# Minibinder edits against a Planctomycetota DDT domain-containing protein

The target was a DDT domain-containing protein from Planctomycetota.

Target sequence: MSSEPSIYEIAQQTRYPVDAFIFIQRGLDFTVRRIHGDVPKDLDPEDDSTNRHVSGQELCEGLREFAISQYGLMARTVLRRFKIYATEDFGHLVFAMVDAGAMRKTEEDSIADFVDVYDFSDAFGSELQLSQ

Starting binder: DLEEALEEIEANGEPFFNSMMELLLRFRDDPEVFRRILEFFLNYLKENMGFSDEELEEAEEEIREILRNQ

The two are predicted to dock like this:
């Protein structure tokens, strides 16, 4: 079993478009860097293996920040195009990639960690303002 | 030289979406300039994010609603 499925092939087996999976991959990278910093220049594999995991709740918060950084006031609009309406959709996308072998999960993660972490109307709603 | 300015914002990347919304807000009382900015933004959504014609119609309505709340 030598071939890993492409992100396109994974998306074809779900209700989510490819762009949703790309968003999750980019947002995970953003979240890991926010929480754990950039990859050290003199990386020692044994030192770096210690703790770069992110919980489901941490990922949901990082994805909120990432979506706002990328799409601003239109974050909810873009996420809706990706068929992402709630934090549980983030979980479905993550576990679709884990199940396909395209992503390694943290041992503690379950889909329940993604349920109702925040309400999209609150997270991407009227609290967002243009910088004036 | 509006078109050149819009392309430069797109090329520089960040924060593209809020830069576009800020321009739309700034020119909301100039229907000709507003429409040109909006068409550029909607074309970006179509060409770079794969929005369908129906999704573009919904996005335009949502953009206008967001701007009303600013």

Every structure and binding outcome here came from computational prediction, not measurement.

## F17H, N18R, F51R

With F17H, N18R and F51R, the direction of predicted binding was steeply downward from the starting design. The binder's F17 had rested on target Y71, M74 and V78, its N18 had hydrogen-bonded to the backbone of target L73, and its F51 had lain against target R81. The mutant could not be placed reliably. Losing two phenyl rings and putting an arginine beside R81 were both plausible costs.

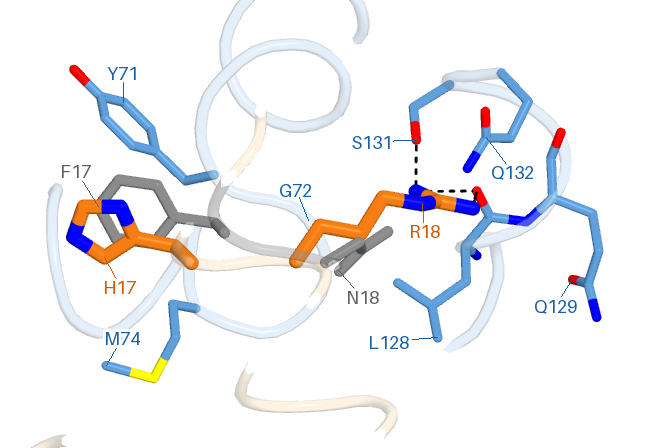
N18R and F17H near target Y71, G72 and M74, with old side chains gray, new ones orange and target residues blue. Throughout, dashed lines are the polar contacts of just the one model drawn; the text follows the consensus of the predictions, so the two can differ.

## N18I, L25Y, E39D

Once N18I, L25Y and E39D were made, predicted recognition of the target improved. In binder helix 2, I18 traded the hydrogen bond and a contact with target L130 for packing against target G72, while Y25 kept leucine's contact with L130. Position 39, in helix 3, had no lasting contact either way. Extra packing surface on helix 2 may have helped, though no edit was isolated. This mutant became the incumbent.

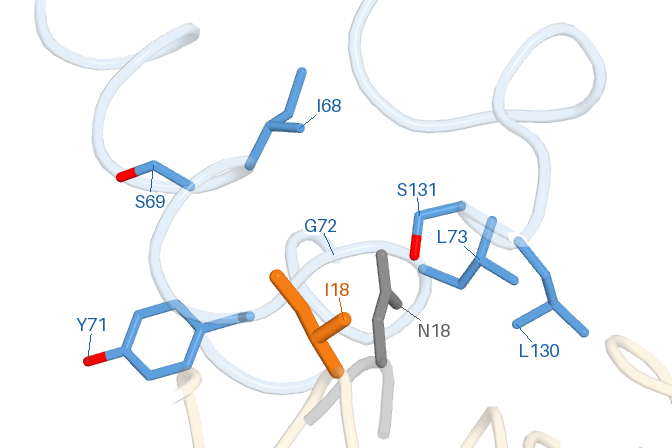
N18I among target I68, S69, G72, L73 and L130.

## F17N

F17N: modelled binding deteriorated sharply versus the incumbent. No reliable complex emerged. A small polar amide presumably could not cover the hydrophobic patch of target Y71, M74 and V78 as the ring had.

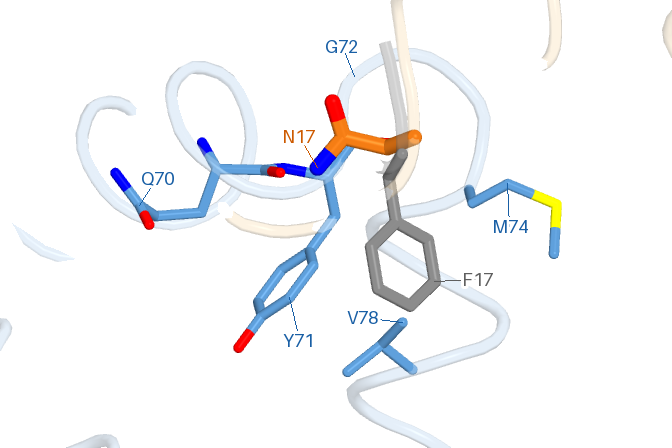
F17N laid onto the earlier design's pose, near target Y71, M74 and V78.

## F17N, I63T, Q70E

The predicted affinity of the F17N, I63T, Q70E mutant sank far below the incumbent's. Binder I63, in helix 4, had touched target M74, and the binder's terminal Q70 had hydrogen-bonded to the backbone of target L130. The binding mode was again uncertain, and since F17N alone had caused a large drop, the other edits could not be judged.

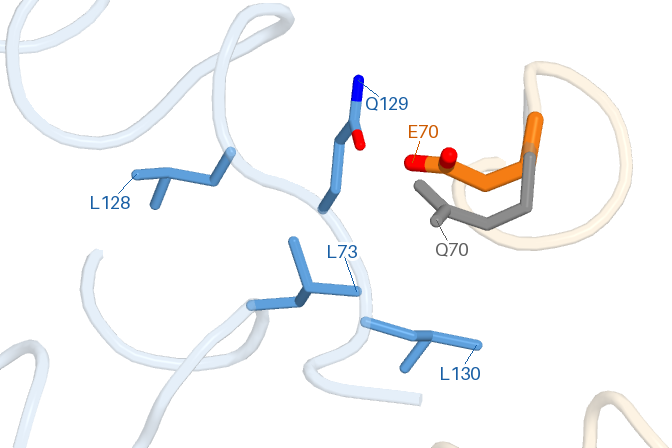
Q70E laid onto the earlier design's pose, beside target L73, Q129 and L130.

## F17Q

The complex bearing F17Q was predicted to be much looser than the incumbent's. Glutamine hydrogen-bonded to the backbone of target Y71, L73 and M74, but the binder shifted, and its M21 and F41 came off M74. The new bonds, and new packing elsewhere, apparently did not repay the loss of the ring's hydrophobic fit.

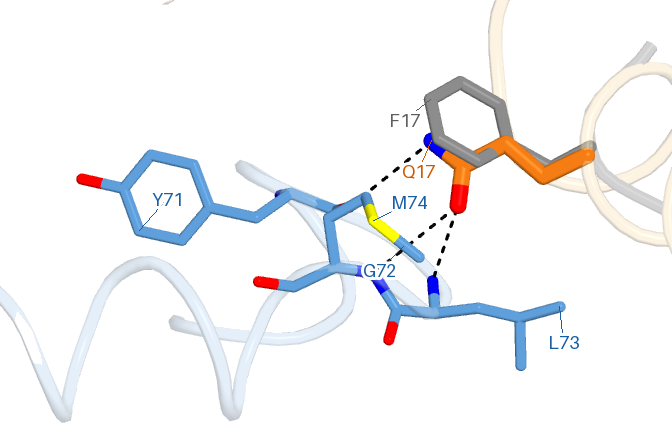
F17Q with target Y71, G72, L73 and M74, the old binder laid onto the new pose.

## F17Y, M21W, G50D

F17Y, M21W and G50D sent predicted binding steeply downward. Binder M21 had shared target M74 with F17, and the backbone of loop residue G50 had hydrogen-bonded to target R81. The mutant had no dependable pose. Larger rings may have crowded M74, or the loop may have needed glycine's flexibility.

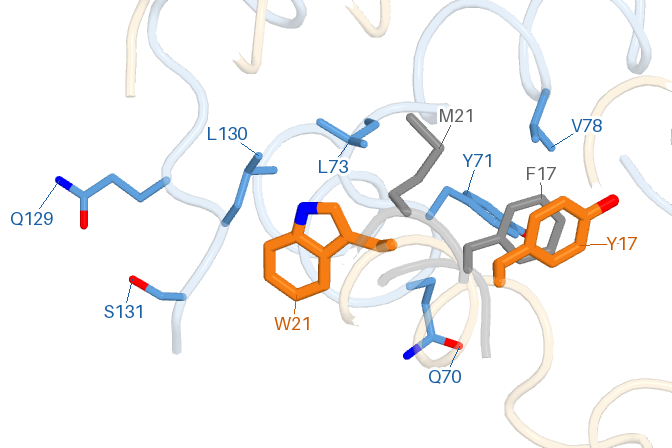
F17Y and M21W near target Y71, L73, V78 and L130.

## S19D, E22K, E55G

With S19D, E22K and E55G in place, recognition was predicted to improve. Binder position 19 stayed off the interface, K22 only grazed target L130 and Q132 where glutamate had packed against Q132, and G55 gave up a salt bridge to target R81.

Elsewhere, binder E58 gained a salt bridge to target R80, and binder M21 and Y25 reached target L130 and S131 respectively, although I18 left target G72. The benefit may therefore have been indirect. All three edits were carried forward.

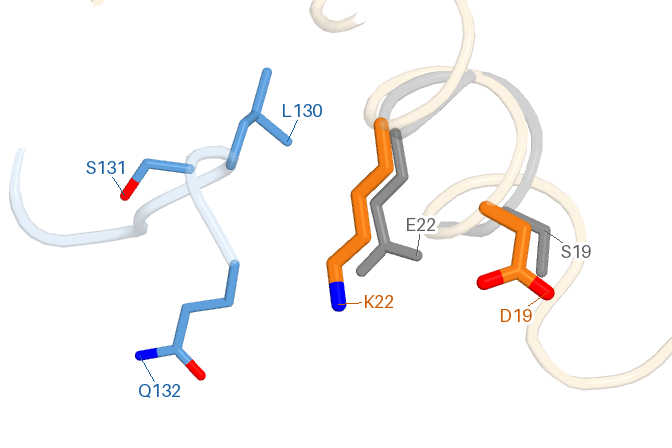
E22K and S19D with target L130, S131 and Q132.

## F17Y, F51I, I66G

F17Y, F51I and I66G: computed binding deteriorated greatly versus the incumbent. Y17 kept the same partners as phenylalanine, but I51 held only target R81, losing T77, and G66 in helix 4 scarcely reached target L73. Hydrogen bonds from binder G50 and Q70 also disappeared. Thinner packing at 51 and 66 offered one explanation, without clearing the tyrosine.

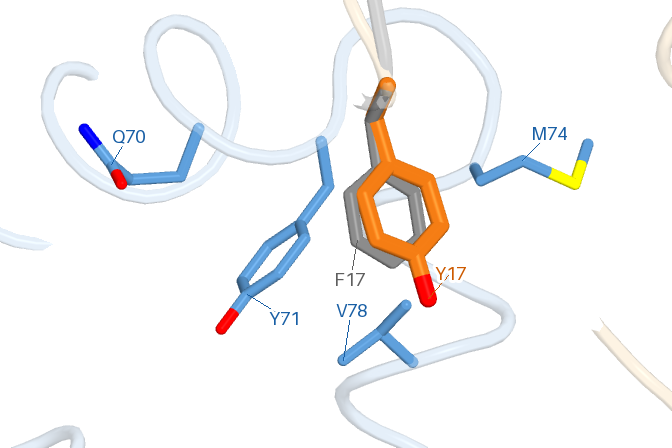
F17Y against target Y71, M74 and V78.

## E62R

The E62R mutant's predicted affinity stayed about level with the incumbent's. In helix 4, glutamate had made a hydrogen bond to target T77 and a salt bridge to R80. Arginine instead bonded to the backbone of target L73 and lay against M74, which perhaps offset those losses. The edit was not kept.

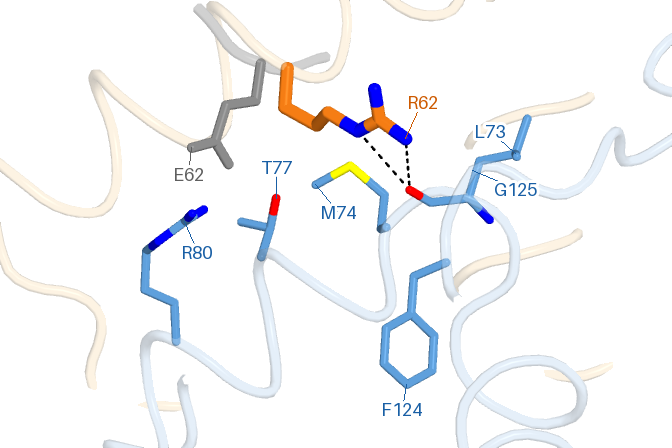
E62R among target L73, M74, T77 and R80.

## E62D

The complex bearing E62D was predicted to be tighter than the incumbent's. Aspartate made the same bonds to target T77 and R80, so the contacts did not explain the gain. A shorter, less flexible side chain might have cost less to hold in place. D62 joined the incumbent.

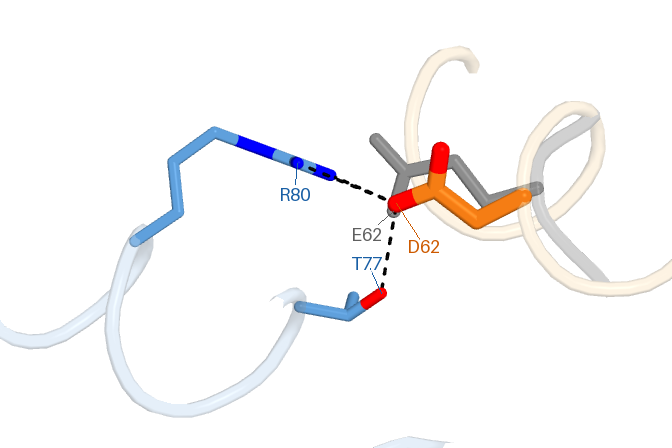
E62D beside target T77 and R80.

## M21I, D62Y, I63V

For M21I, D62Y and I63V, the predicted direction was sharply downward. I21 and V63 kept their predecessors' partners, but Y62 left target T77 and R80 for L73 and M74, and binder E58 also lost its bridge to R80. Arginine at 62 had made a similar switch without penalty, so the cost may have lain in losing both bridges or in reshaping the side chains around M74.

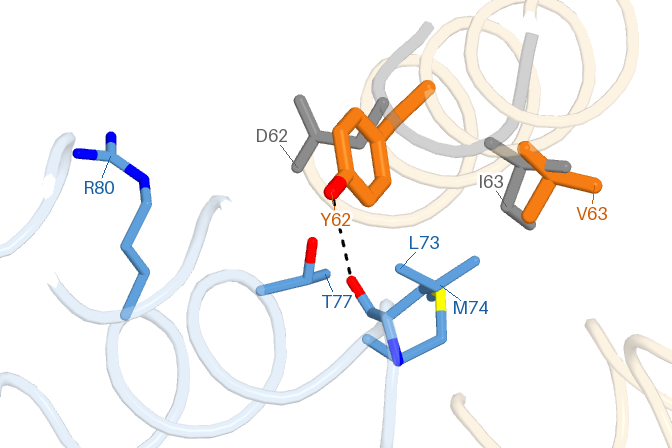
D62Y and I63V near target L73, M74, T77 and R80.

## D29N

After D29N, predicted recognition continued essentially unaltered. This binder loop position made no lasting target contact with or without its charge, and the incumbent kept D29.

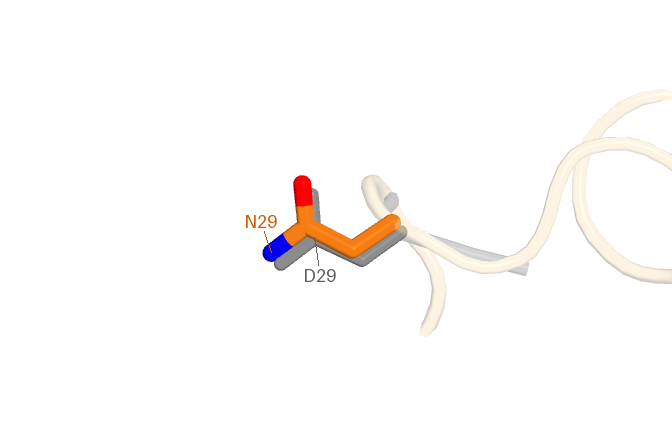
D29N, with no target residue close enough to draw.

## K22E

K22E: modelled binding held steady versus the incumbent. Either side chain only brushed target L130 and S131. This reversal suggested that the charge at 22 mattered little, and that E22K had not driven the earlier gain. K22 stayed.

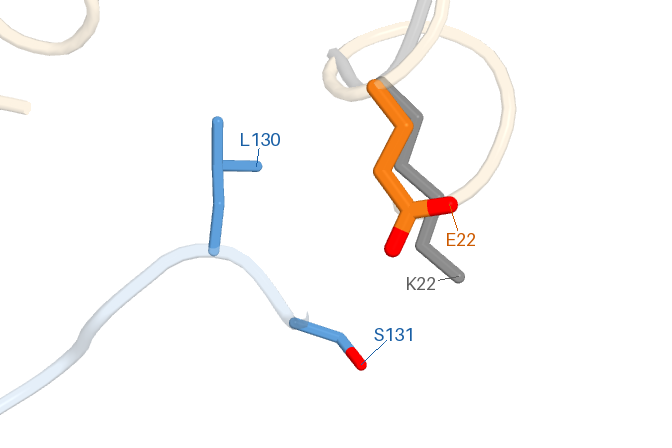
K22E near target L130 and S131.

## F17E, Y25E, M49N

The expected affinity of the F17E, Y25E, M49N mutant fell far below the incumbent's. E17 retained target Y71 but lost M74 and V78, while E25 still met L130. In helix 3, N49 kept the backbone hydrogen bond to target R81 but lost methionine's contact with F82. A charge on the hydrophobic patch was a likely cause, in keeping with the other polar edits at 17.

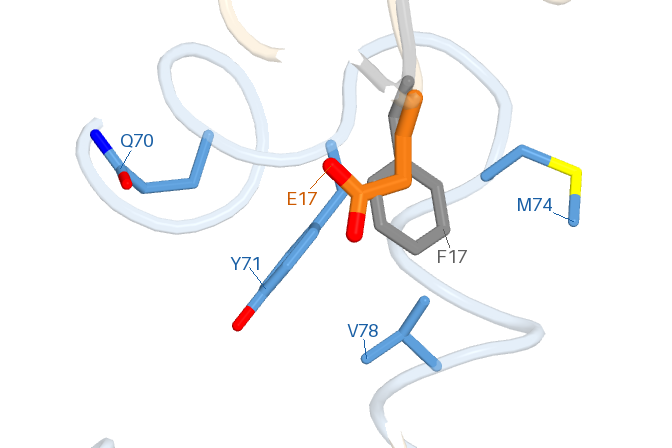
F17E with target Y71, M74 and V78.

## P15F, Y25L, M49A

The complex bearing P15F, Y25L and M49A was modelled as much looser than the incumbent's. Loop position 15 remained marginal, skimming target S69, and L25 still touched L130. A49 preserved the backbone bond to target R81 but no longer reached F82. Smaller side chains at 25 and 49 may have buried less of the target.

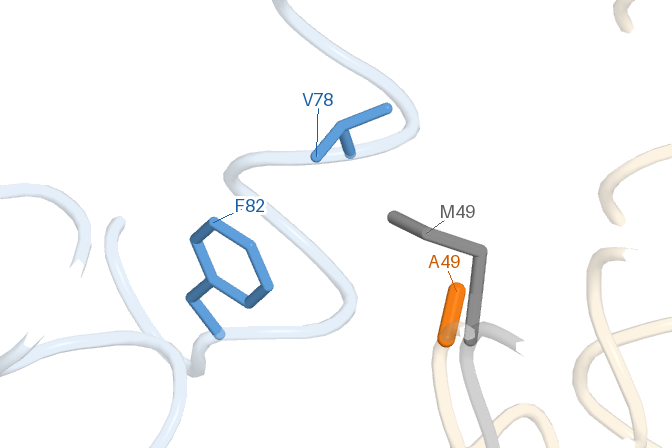
M49A near target V78 and F82.

## I18T, L45F, Q70E

I18T, L45F and Q70E moved predicted binding downward. Binder position 18 stayed peripheral, and F45 in helix 3 met target M74 more fully than leucine had. E70 still lay against target L130 but lost the hydrogen bond to its backbone. That was a plausible cost, since glutamate lacks the amide that lets glutamine donate such a bond.

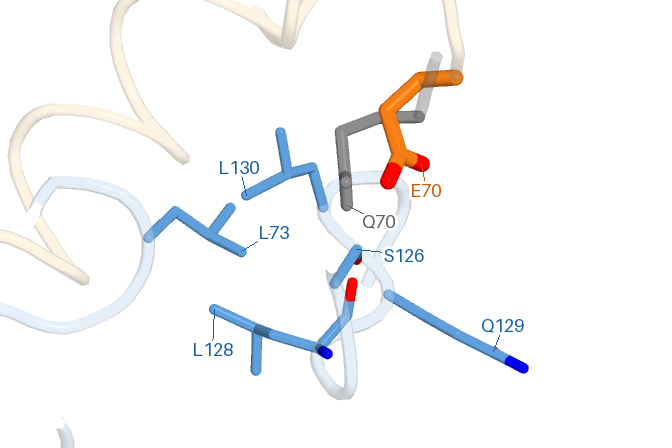
Q70E beside target L73, L128, Q129 and L130.

## F17D, K22D, F41Y

When F17D, K22D and F41Y were made, predicted recognition deteriorated severely. No trustworthy pose remained. Aspartate at 17 was the leading suspect, as position 22 had tolerated an acid. The hydroxyl added to F41, which had pressed on target M74 from helix 3, could also have contributed.

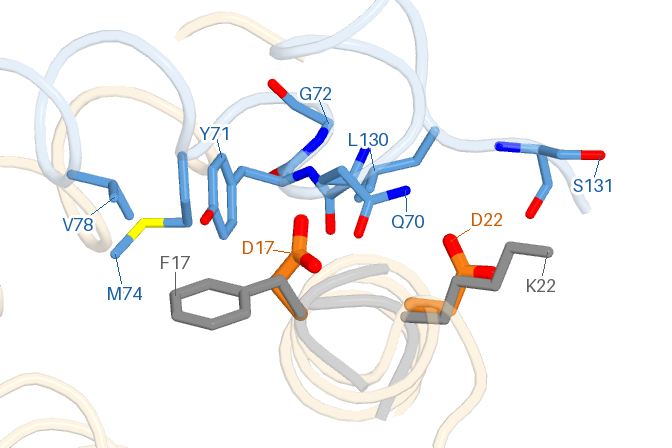
F17D and K22D laid onto the earlier design's pose, near target Y71, M74, V78 and L130.

## Y25K, F51Y, I63T

Y25K, F51Y and I63T: computed binding deteriorated steeply versus the incumbent. K25 still reached target L130, Y51 kept target R81 but lost T77, and T63 made only slight contact with target M74. Each edit made a packing residue more polar, which may have outweighed new contacts such as binder I66 on M74.

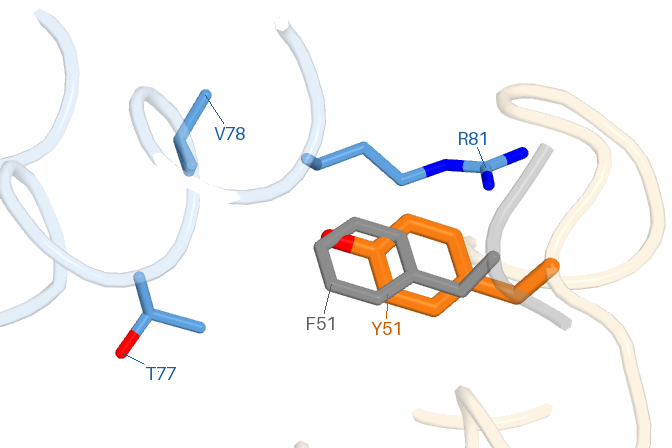
F51Y with target T77, V78 and R81.

## The final design: N18I, S19D, E22K, L25Y, E39D, E55G, E62D

The best design was the incumbent established by E62D. It was predicted to bind far better than the start, with a confidently modelled interface.

Final binder: DLEEALEEIEANGEPFFIDMMKLLYRFRDDPEVFRRILDFFLNYLKENMGFSDEGLEEAEEDIREILRNQ

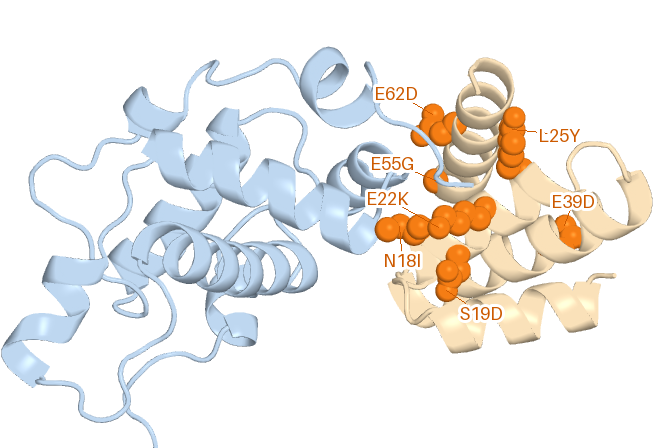
The whole final complex, target pale blue and binder pale orange, with side chains that differ from the start as orange spheres.

## What this target wants from a binder

The predictions most clearly favored phenylalanine at binder position 17, covering target Y71, M74 and V78. Around it they favored hydrophobic side chains: binder M21, F41 and I63 on target M74, I66 on L73, M49 on F82, F51 on T77 and R81, and M21 and Y25 on L130. Support for these surrounding positions came only from combined edits.

Among polar contacts, they favored aspartate at binder 62, facing target T77 and R80, with binder E58 also bridging to R80. The best design also kept backbone hydrogen bonds from binder M49 and G50 to target R81, and a glutamine at binder 70 bonded to the backbone of target L130. Binder positions 22 and 29 tolerated changes of charge.

The main thing to avoid was a polar or charged replacement for F17, even one that added hydrogen bonds. Combinations that shrank the surrounding packing residues, or made them more polar, were also predicted to weaken binding.